Fitting a nanobody to a Staphylococcaceae N-acetyltransferase

How does a binder grip a surface where greasy, polar and charged side chains lie side by side? This site on an N-acetyltransferase from Staphylococcaceae, built mostly of strands, poses that problem: covering nonpolar groups pays, but stripping water from their polar neighbours has a cost. Every structure and binding outcome here is a computational prediction, not a measurement.

The target sequence: MSTLAIKYKDEFLGVVTAYWEDKKSRWIECGIVIYKSNEWEKGLGYRIFKEWIYYLFQETNANRIGISTWSGNIRMVKVAKKVGMIEEGRIRQGRFVRGSFYDAIRMGILREEWNNL

The starting nanobody, which is the first running best: QVQLVESGGGMVQPGGSLRLSCAASGFVESIVYMSWVRRAPGKGPEWVSTIVPQNSSTSYADSVKGRFTISRDNAKNTLYLQMNSLKPEDTALYYCTAQTQLRRGGFHEFLEYWGQGTQVTVSS

Here is the predicted structure of the unmutated complex.
């Protein structure tokens, strides 16, 4: 299980991704990429990402689902918080993007936390 | 870290066919989807078609549905666009793109790579 297309009325919206960071530890890392995100309705990323996390917890024995992002990707950070993820790590100035330094950010949610939402 | 090289463009009469190719090299395991995007004279980029390599899911712009077919040879890491029933409005510079997801220093990078483009000209 690695990559699934997101489609709406036969139009390609992007992909969701997942891989075992460590299968023995029941840890999945996931992602979402929305093609032409500025052209789609607000909240679309949240709804798709929420459904993806639901699917991953339903179809796997994962205990933890995590993401990696950065401090300049405010939309991803907000979406992750909205689905119930917690910031678990921040590497100060770990990303250099278009001439500026930003923090690298790790976020995640546990199965027990998801079940209590 | 991913390089894309298009080929197969040329001049063709209306109603004709062309097959575009895009050879992908480098860290191709990071590719999550590939697309064809075209740029007609005096216009901005227009999405044409996308394929997700792992499950061969395909999508097309309404303007090309039924005429164009996207495919990929996973063994050769080559993307194709079969263009049939070509029209003058299909005249454009056609680009191959790849969206990647890489892990770097414990973090994901989402990068989009573009080839140099191949010209398609449809005229009488």
């Amino acid at each position: 299980m690695s990559t699934l297309a997101i489609k709406y009325k036969d139009e390609f919206l992007g992909v969701v991704t997942a891989y075992w960071e460590d299968k023995k530890s029941r840890w999945i890392e996931c992602g979402i990429v929305i093609y032409k995100s500025n052209e789609w309705e607000k909240g679309l990323g949240y709804r798709i990402f929420k459904e993806w996390i639901y699917y991953l917890f339903q179809e796997t024995n994962a205990n933890r689902i995590g993401i990696s992002t950065w401090s300049g990707n405010i939309r991803m950070v907000k979406v992750a918080k909205k689905v119930g993820m917690i910031e678990e790590g921040r590497i100060r100035q770990g990303r250099f993007v278009r001439g500026s330094f930003y923090d690298a950010i790790r976020m995640g949610i546990l199965r027990e936390e998801w079940n209590n939402l | 870290q991913v390089q894309l090289v298009e080929s197969g463009g040329g001049m063709v009469q209306p109603g004709g066919s062309l097959r575009l190719s895009c050879a992908a090299s480098g860290f191709v395991e990071s590719i999550v989807y590939m697309s064809w995007v075209r740029r007609a004279p005096g216009k901005g980029p227009e999405w044409v078609s996308t394929i997700v390599p792992q499950n061969s899911s395909t999508s097309y712009a309404d303007s090309v549905k039924g005429r164009f077919t996207i495919s990929r040879d996973n063994a050769k890491n080559t993307l194709y666009l079969q263009m049939n029933s070509l029209k003058p409005e299909d005249t454009a510079l056609y680009y191959c793109t790849a969206q990647t997801q890489l892990r770097r220093g414990g973090f994901h990078e989402f990068l989009e790579y573009w080839g140099q483009g191949t010209q398609v000209t449809v005229s009488s």

Numbering is sequential along each chain and follows no antibody scheme.

The first design pairs Y33R with F107R. The binder's Y33, in CDR1, rests on target F12 and V15, while its F107, in CDR3, lies against target S68, I91, A104, I105 and R106. Is the variant better, worse or tied? Worse, by prediction, with no reliable pose. Trading aromatic rings for charges probably sacrifices nonpolar packing, though neither replacement can be blamed alone.

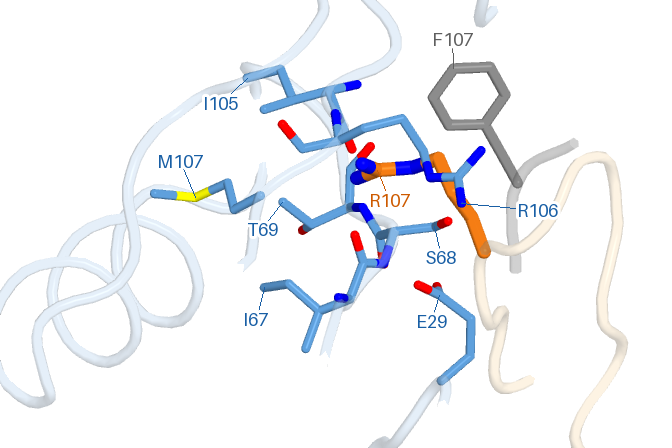
F107R, laid onto the earlier pose, with the old side chain gray, the new one orange and target residues including S68, I105 and R106 blue. The close-ups each come from a single predicted structure, whose polar contacts are dashed; a bond that most other predictions lack is treated as absent in the text.

In CDR1, the binder's V32 leans on target V15. Is V32N expected to enhance or reduce affinity? It is expected to reduce it. The binder's placement becomes uncertain, but a polar amide is plausibly a poor partner for a valine.

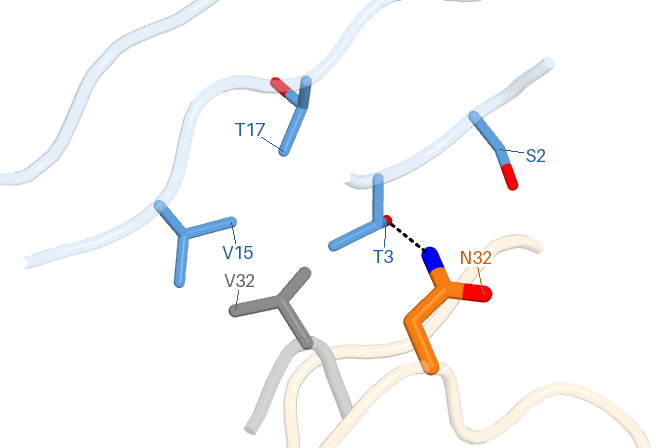
V32N with target S2, T3, V15 and T17.

V32Y puts an aromatic ring in place of that same valine beside target V15. Should it go into affinity maturation? No; it is predicted to undermine binding. No dependable pose emerges, so we can only infer that tyrosine is too bulky, too rigid or too polar at its tip.

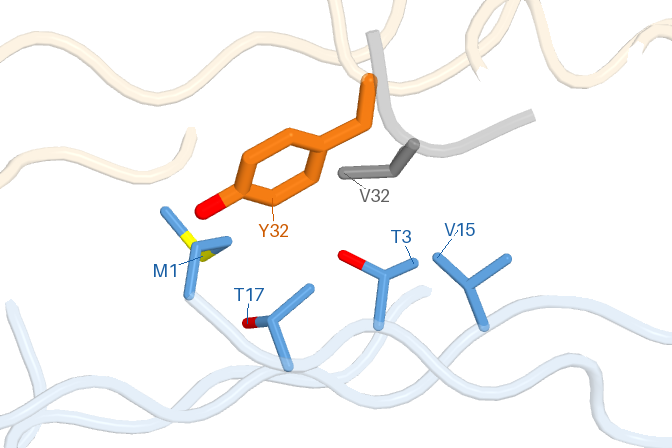
V32Y with target M1, T3, V15 and T17.

The binder's T58, in CDR2, hydrogen-bonds through its backbone to target K7. What does T58D do to binding? It leaves predicted binding about unchanged and is not kept. The aspartate only grazes K7, and binder F107 loses its packing against target S68. A negative charge merely near a lysine seems to earn little.

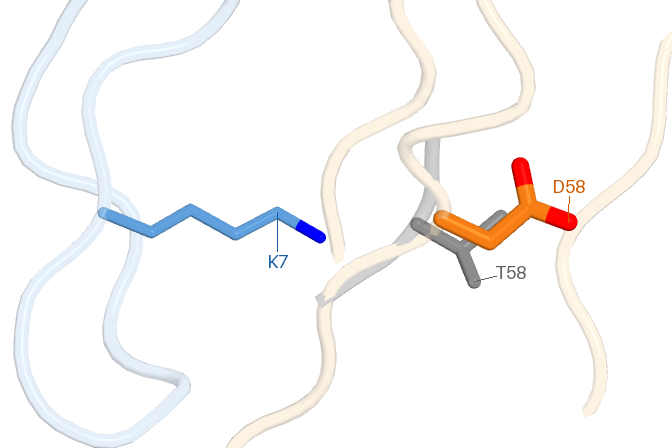
T58D with target K7.

E112, in the binder's CDR3, makes only glancing contact with target Y35. Does binding drop with E112I? Yes, it is predicted to drop, and the pose is unresolved. So faint an original contact does not explain the loss.

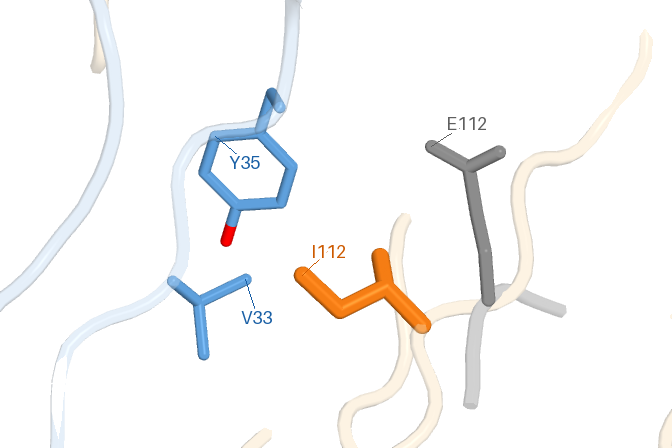
E112I with target V33 and Y35.

The backbone of binder G106, in CDR3, hydrogen-bonds to target S68 and R106. Would you tag G106F as better, worse or a tie? The prediction is a tie, so glycine stays. The variant cannot be placed with confidence, which leaves open how the ring is accommodated.

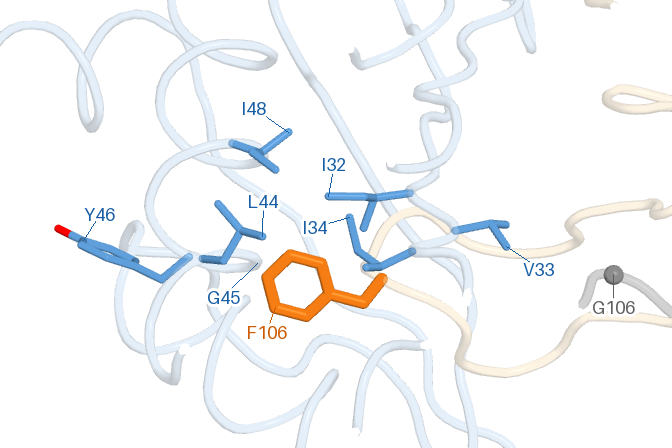
G106F, laid onto the earlier pose, with target residues including I32, V33, I34 and Y46.

Another design combines T50E and R103S. Binder T50, in CDR2, touches target F12, and binder R103, in CDR3, lies on target Y19 and forms a salt bridge with target E21. Should we expect the pair to raise or lower affinity? It is expected to lower it, and no trustworthy pose results. A carboxylate against phenylalanine could be costly, as could losing the arginine's contacts, but the two effects cannot be separated.

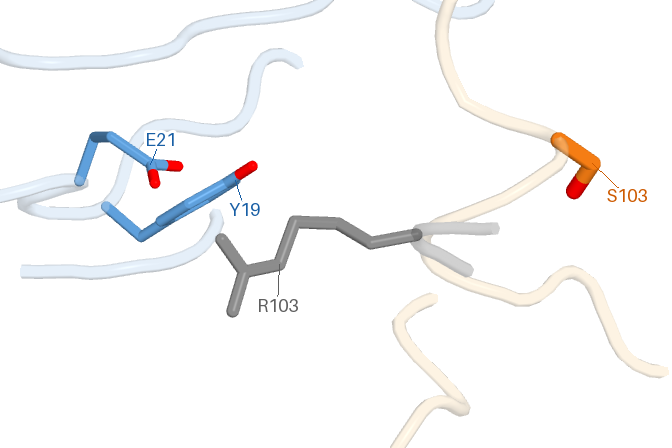
R103S, laid onto the earlier pose, with target Y19 and E21.

The binder's S57, in CDR2, hydrogen-bonds to target K7. Does S57D belong in affinity maturation? Yes; it is predicted to boost binding, and this design becomes the running best. The aspartate forms a salt bridge with K7, although the backbone of binder G106 loses its hydrogen bond to target S68. Compared with position 58, position 57 appears better placed to present a negative charge to the lysine.

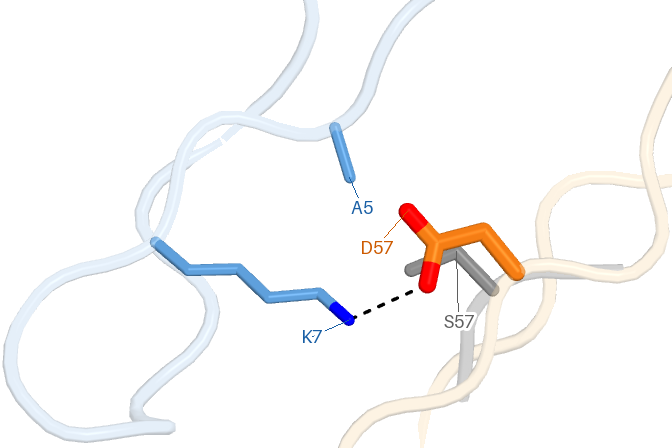
S57D with target A5 and K7.

With D57 carried forward, return to binder Y33, whose ring covers target F12 and V15. How does Y33E affect binding? It greatly impairs predicted binding, leaving no credible pose. Glutamate probably both removes the ring's packing and brings a charge to a nonpolar patch, a reading consistent with the design containing Y33R.

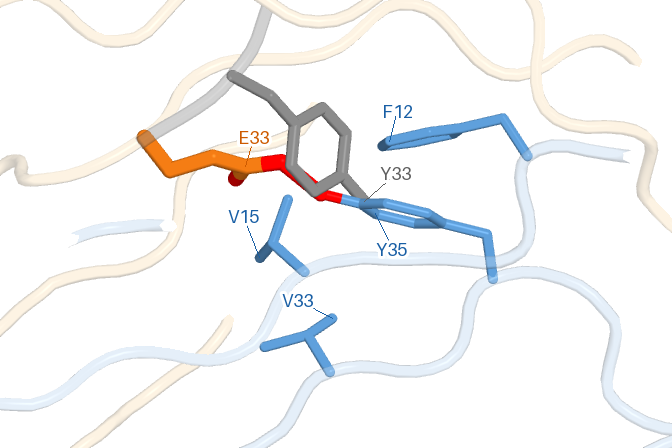
Y33E with target F12, V15, V33 and Y35.

In the running best, binder G106 only brushes target S68 and R106. Does binding fall with G106T? No, it is computed to hold steady, and the replacement is left out. The threonine's backbone hydrogen-bonds to both residues. Glycine makes those same bonds in the starting design, so the added side chain may contribute little.

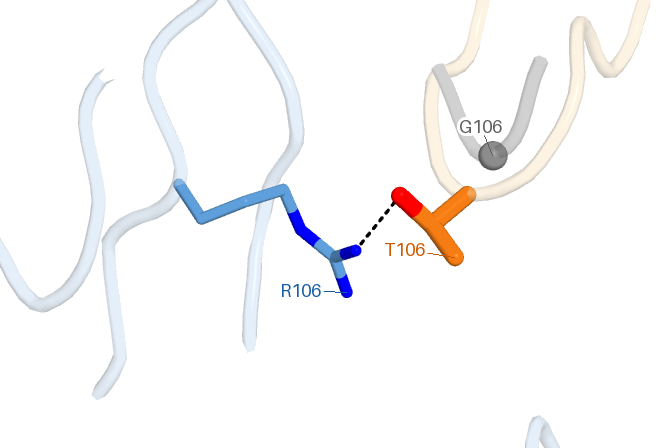
G106T with target R106.

The binder's V52, in CDR2, now sits against target T3. Is V52M better, worse or level? Far worse, the prediction says. There is no firm pose to inspect, but a long, flexible methionine may not fit where a compact, branched valine meets the strand.

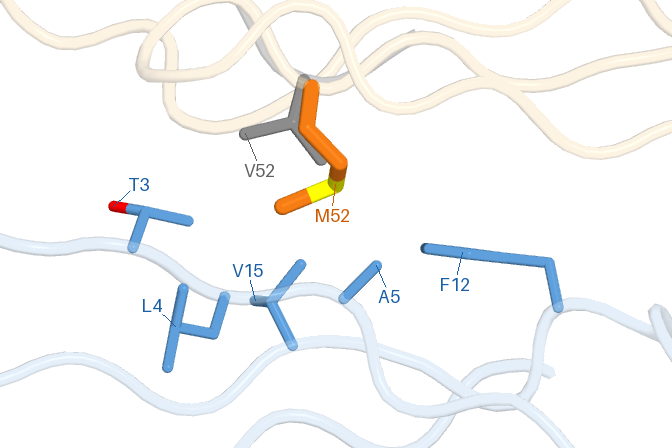
V52M, laid onto the earlier pose, with target T3, L4, A5, F12 and V15.

At this stage binder V32 lies just within reach of target T3, V15 and T17. Is V32L expected to strengthen or weaken affinity? It is expected to strengthen it, and L32 joins D57 in the running best. Leucine packs against target V15 and T17. Elsewhere, binder Q54 gains packing and a hydrogen bond with target T3, while binder S59 leaves target F12 and binder Q101 loses its hydrogen bond to target T17. Set beside asparagine and tyrosine, leucine suggests that this spot suits a little more reach from a side chain that stays aliphatic.

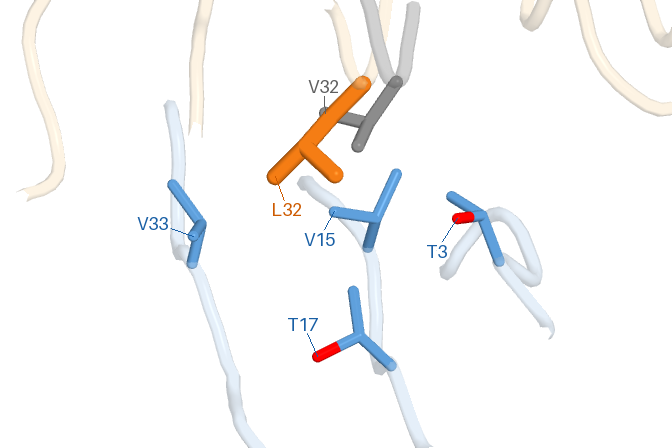
V32L with target T3, V15, T17 and V33.

Now take S59V together with H108D. Binder S59, in CDR2, hydrogen-bonds to target K7. Binder H108, in CDR3, nestles against target Y19 and S68, with a hydrogen bond to Y19 and another from its backbone to target R95. Should this pair enter affinity maturation? No; modelled binding suffers.

The pose shifts, with the valine on target A5 and the aspartate merely skimming target S68, T69, W70 and R95. Binder W47 trades target Y35 for E11, binder Q54 stops packing against target S2 and T3, and binder N55 and D57 gain hydrogen bonds to the target's backbone. Losing the histidine's hold on Y19 is a plausible cause, though neither replacement is tested alone.

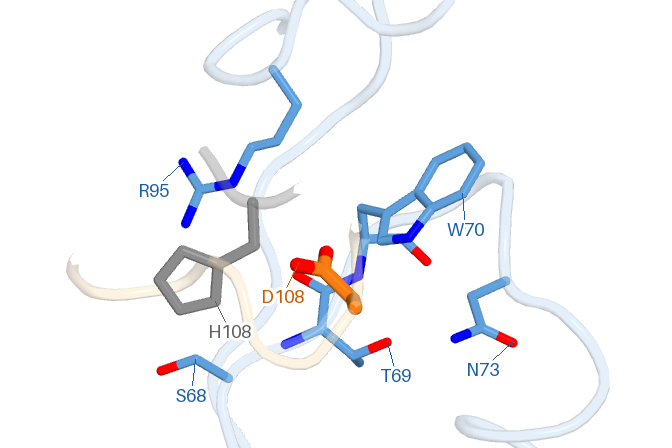
H108D, with the old binder laid onto the new pose, beside target S68, T69, W70 and R95.

Binder G106 currently makes a backbone hydrogen bond to target R106. What does G106I do? It leaves computed binding much as it was, so the running best stands. Isoleucine reaches target I91, binder F107 exchanges target S68 for G94, and binder Q54 gives up packing and a hydrogen bond with target T3. Ties for phenylalanine, threonine and isoleucine suggest that side-chain identity matters little here.

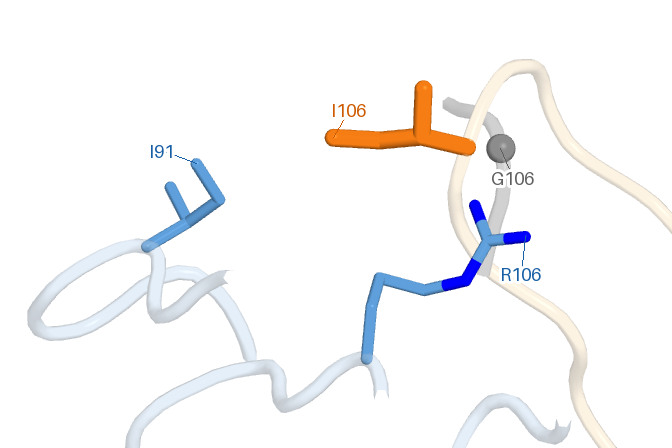
G106I with target I91 and R106.

The next design joins D57R to Q101L. Binder D57 holds the salt bridge to target K7, while binder Q101, in CDR3, scarcely meets target M1 and T17. Does binding drop? Yes, predicted binding drops steeply, and no convincing pose remains. Arginine facing lysine would turn attraction into repulsion, which fits the gain from S57D, but Q101L may share the blame.

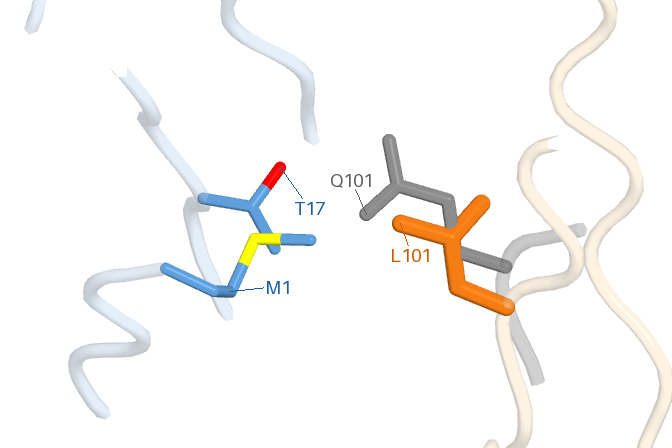
Q101L with target M1 and T17.

Consider Q101M with F110Y, both in CDR3. Binder Q101 still has only slight contact with target M1 and T17, and binder F110 presses on target V33. Is this better, worse or a tie? Better, by prediction, and both replacements enter the running best. The new methionine packs against target M1 and the tyrosine keeps the contact with V33, while binder F107 comes away from target S68. Added nonpolar contact at M1 may help, but the credit belongs to the pair.

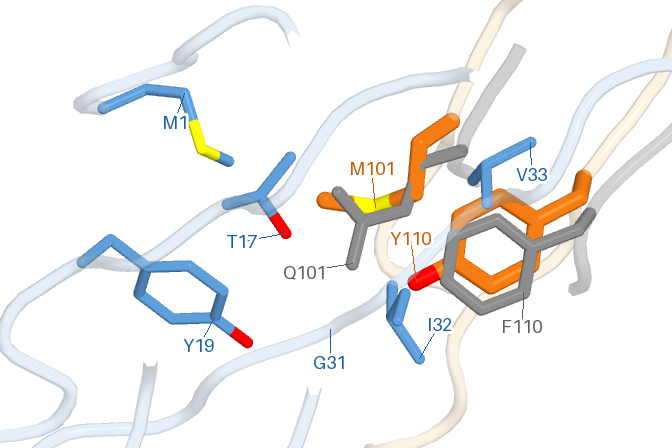
Q101M and F110Y with target residues including M1, T17, Y19 and V33.

The best design overall carries V32L, S57D, Q101M and F110Y. It is predicted to bind far better than the start, with moderate confidence in the modelled interface.

Its sequence: QVQLVESGGGMVQPGGSLRLSCAASGFVESILYMSWVRRAPGKGPEWVSTIVPQNSDTSYADSVKGRFTISRDNAKNTLYLQMNSLKPEDTALYYCTAQTMLRRGGFHEYLEYWGQGTQVTVSS

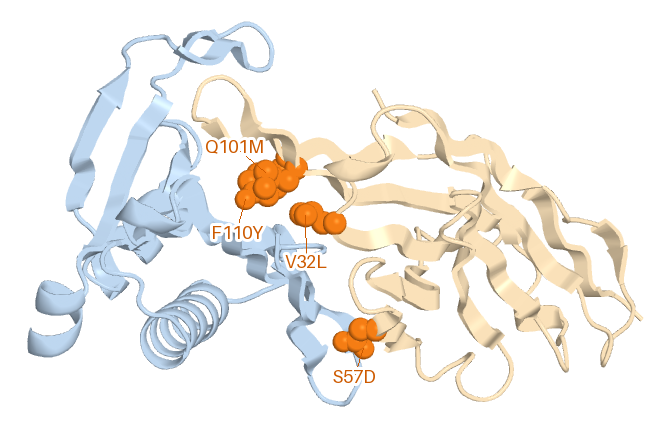
The whole final complex, with the target pale blue, the binder pale orange and the side chains that differ from the start as orange spheres.

What, then, does this target want? The predictions favor nonpolar cover around target F12 and V15: a medium aliphatic side chain at binder position 32 and an aromatic one at 33, flanked by binder W47, T50 and a compact V52. They favor an acid at binder position 57 to meet target K7, and the final model also pairs binder K65 with target D10. In CDR3 they favor M101 and Y110 together, over target M1 and V33. They also support keeping binder R103 and H108 on target Y19, and binder F107 against target W70, R95 and A104, although each of those is changed only alongside another replacement.

The replacements tried at binder positions 58 and 106 bring no predicted gain. The predictions argue against charge on the nonpolar patch, asparagine or tyrosine at binder position 32, methionine at 52, isoleucine at 112 and, probably, a positive charge facing target K7.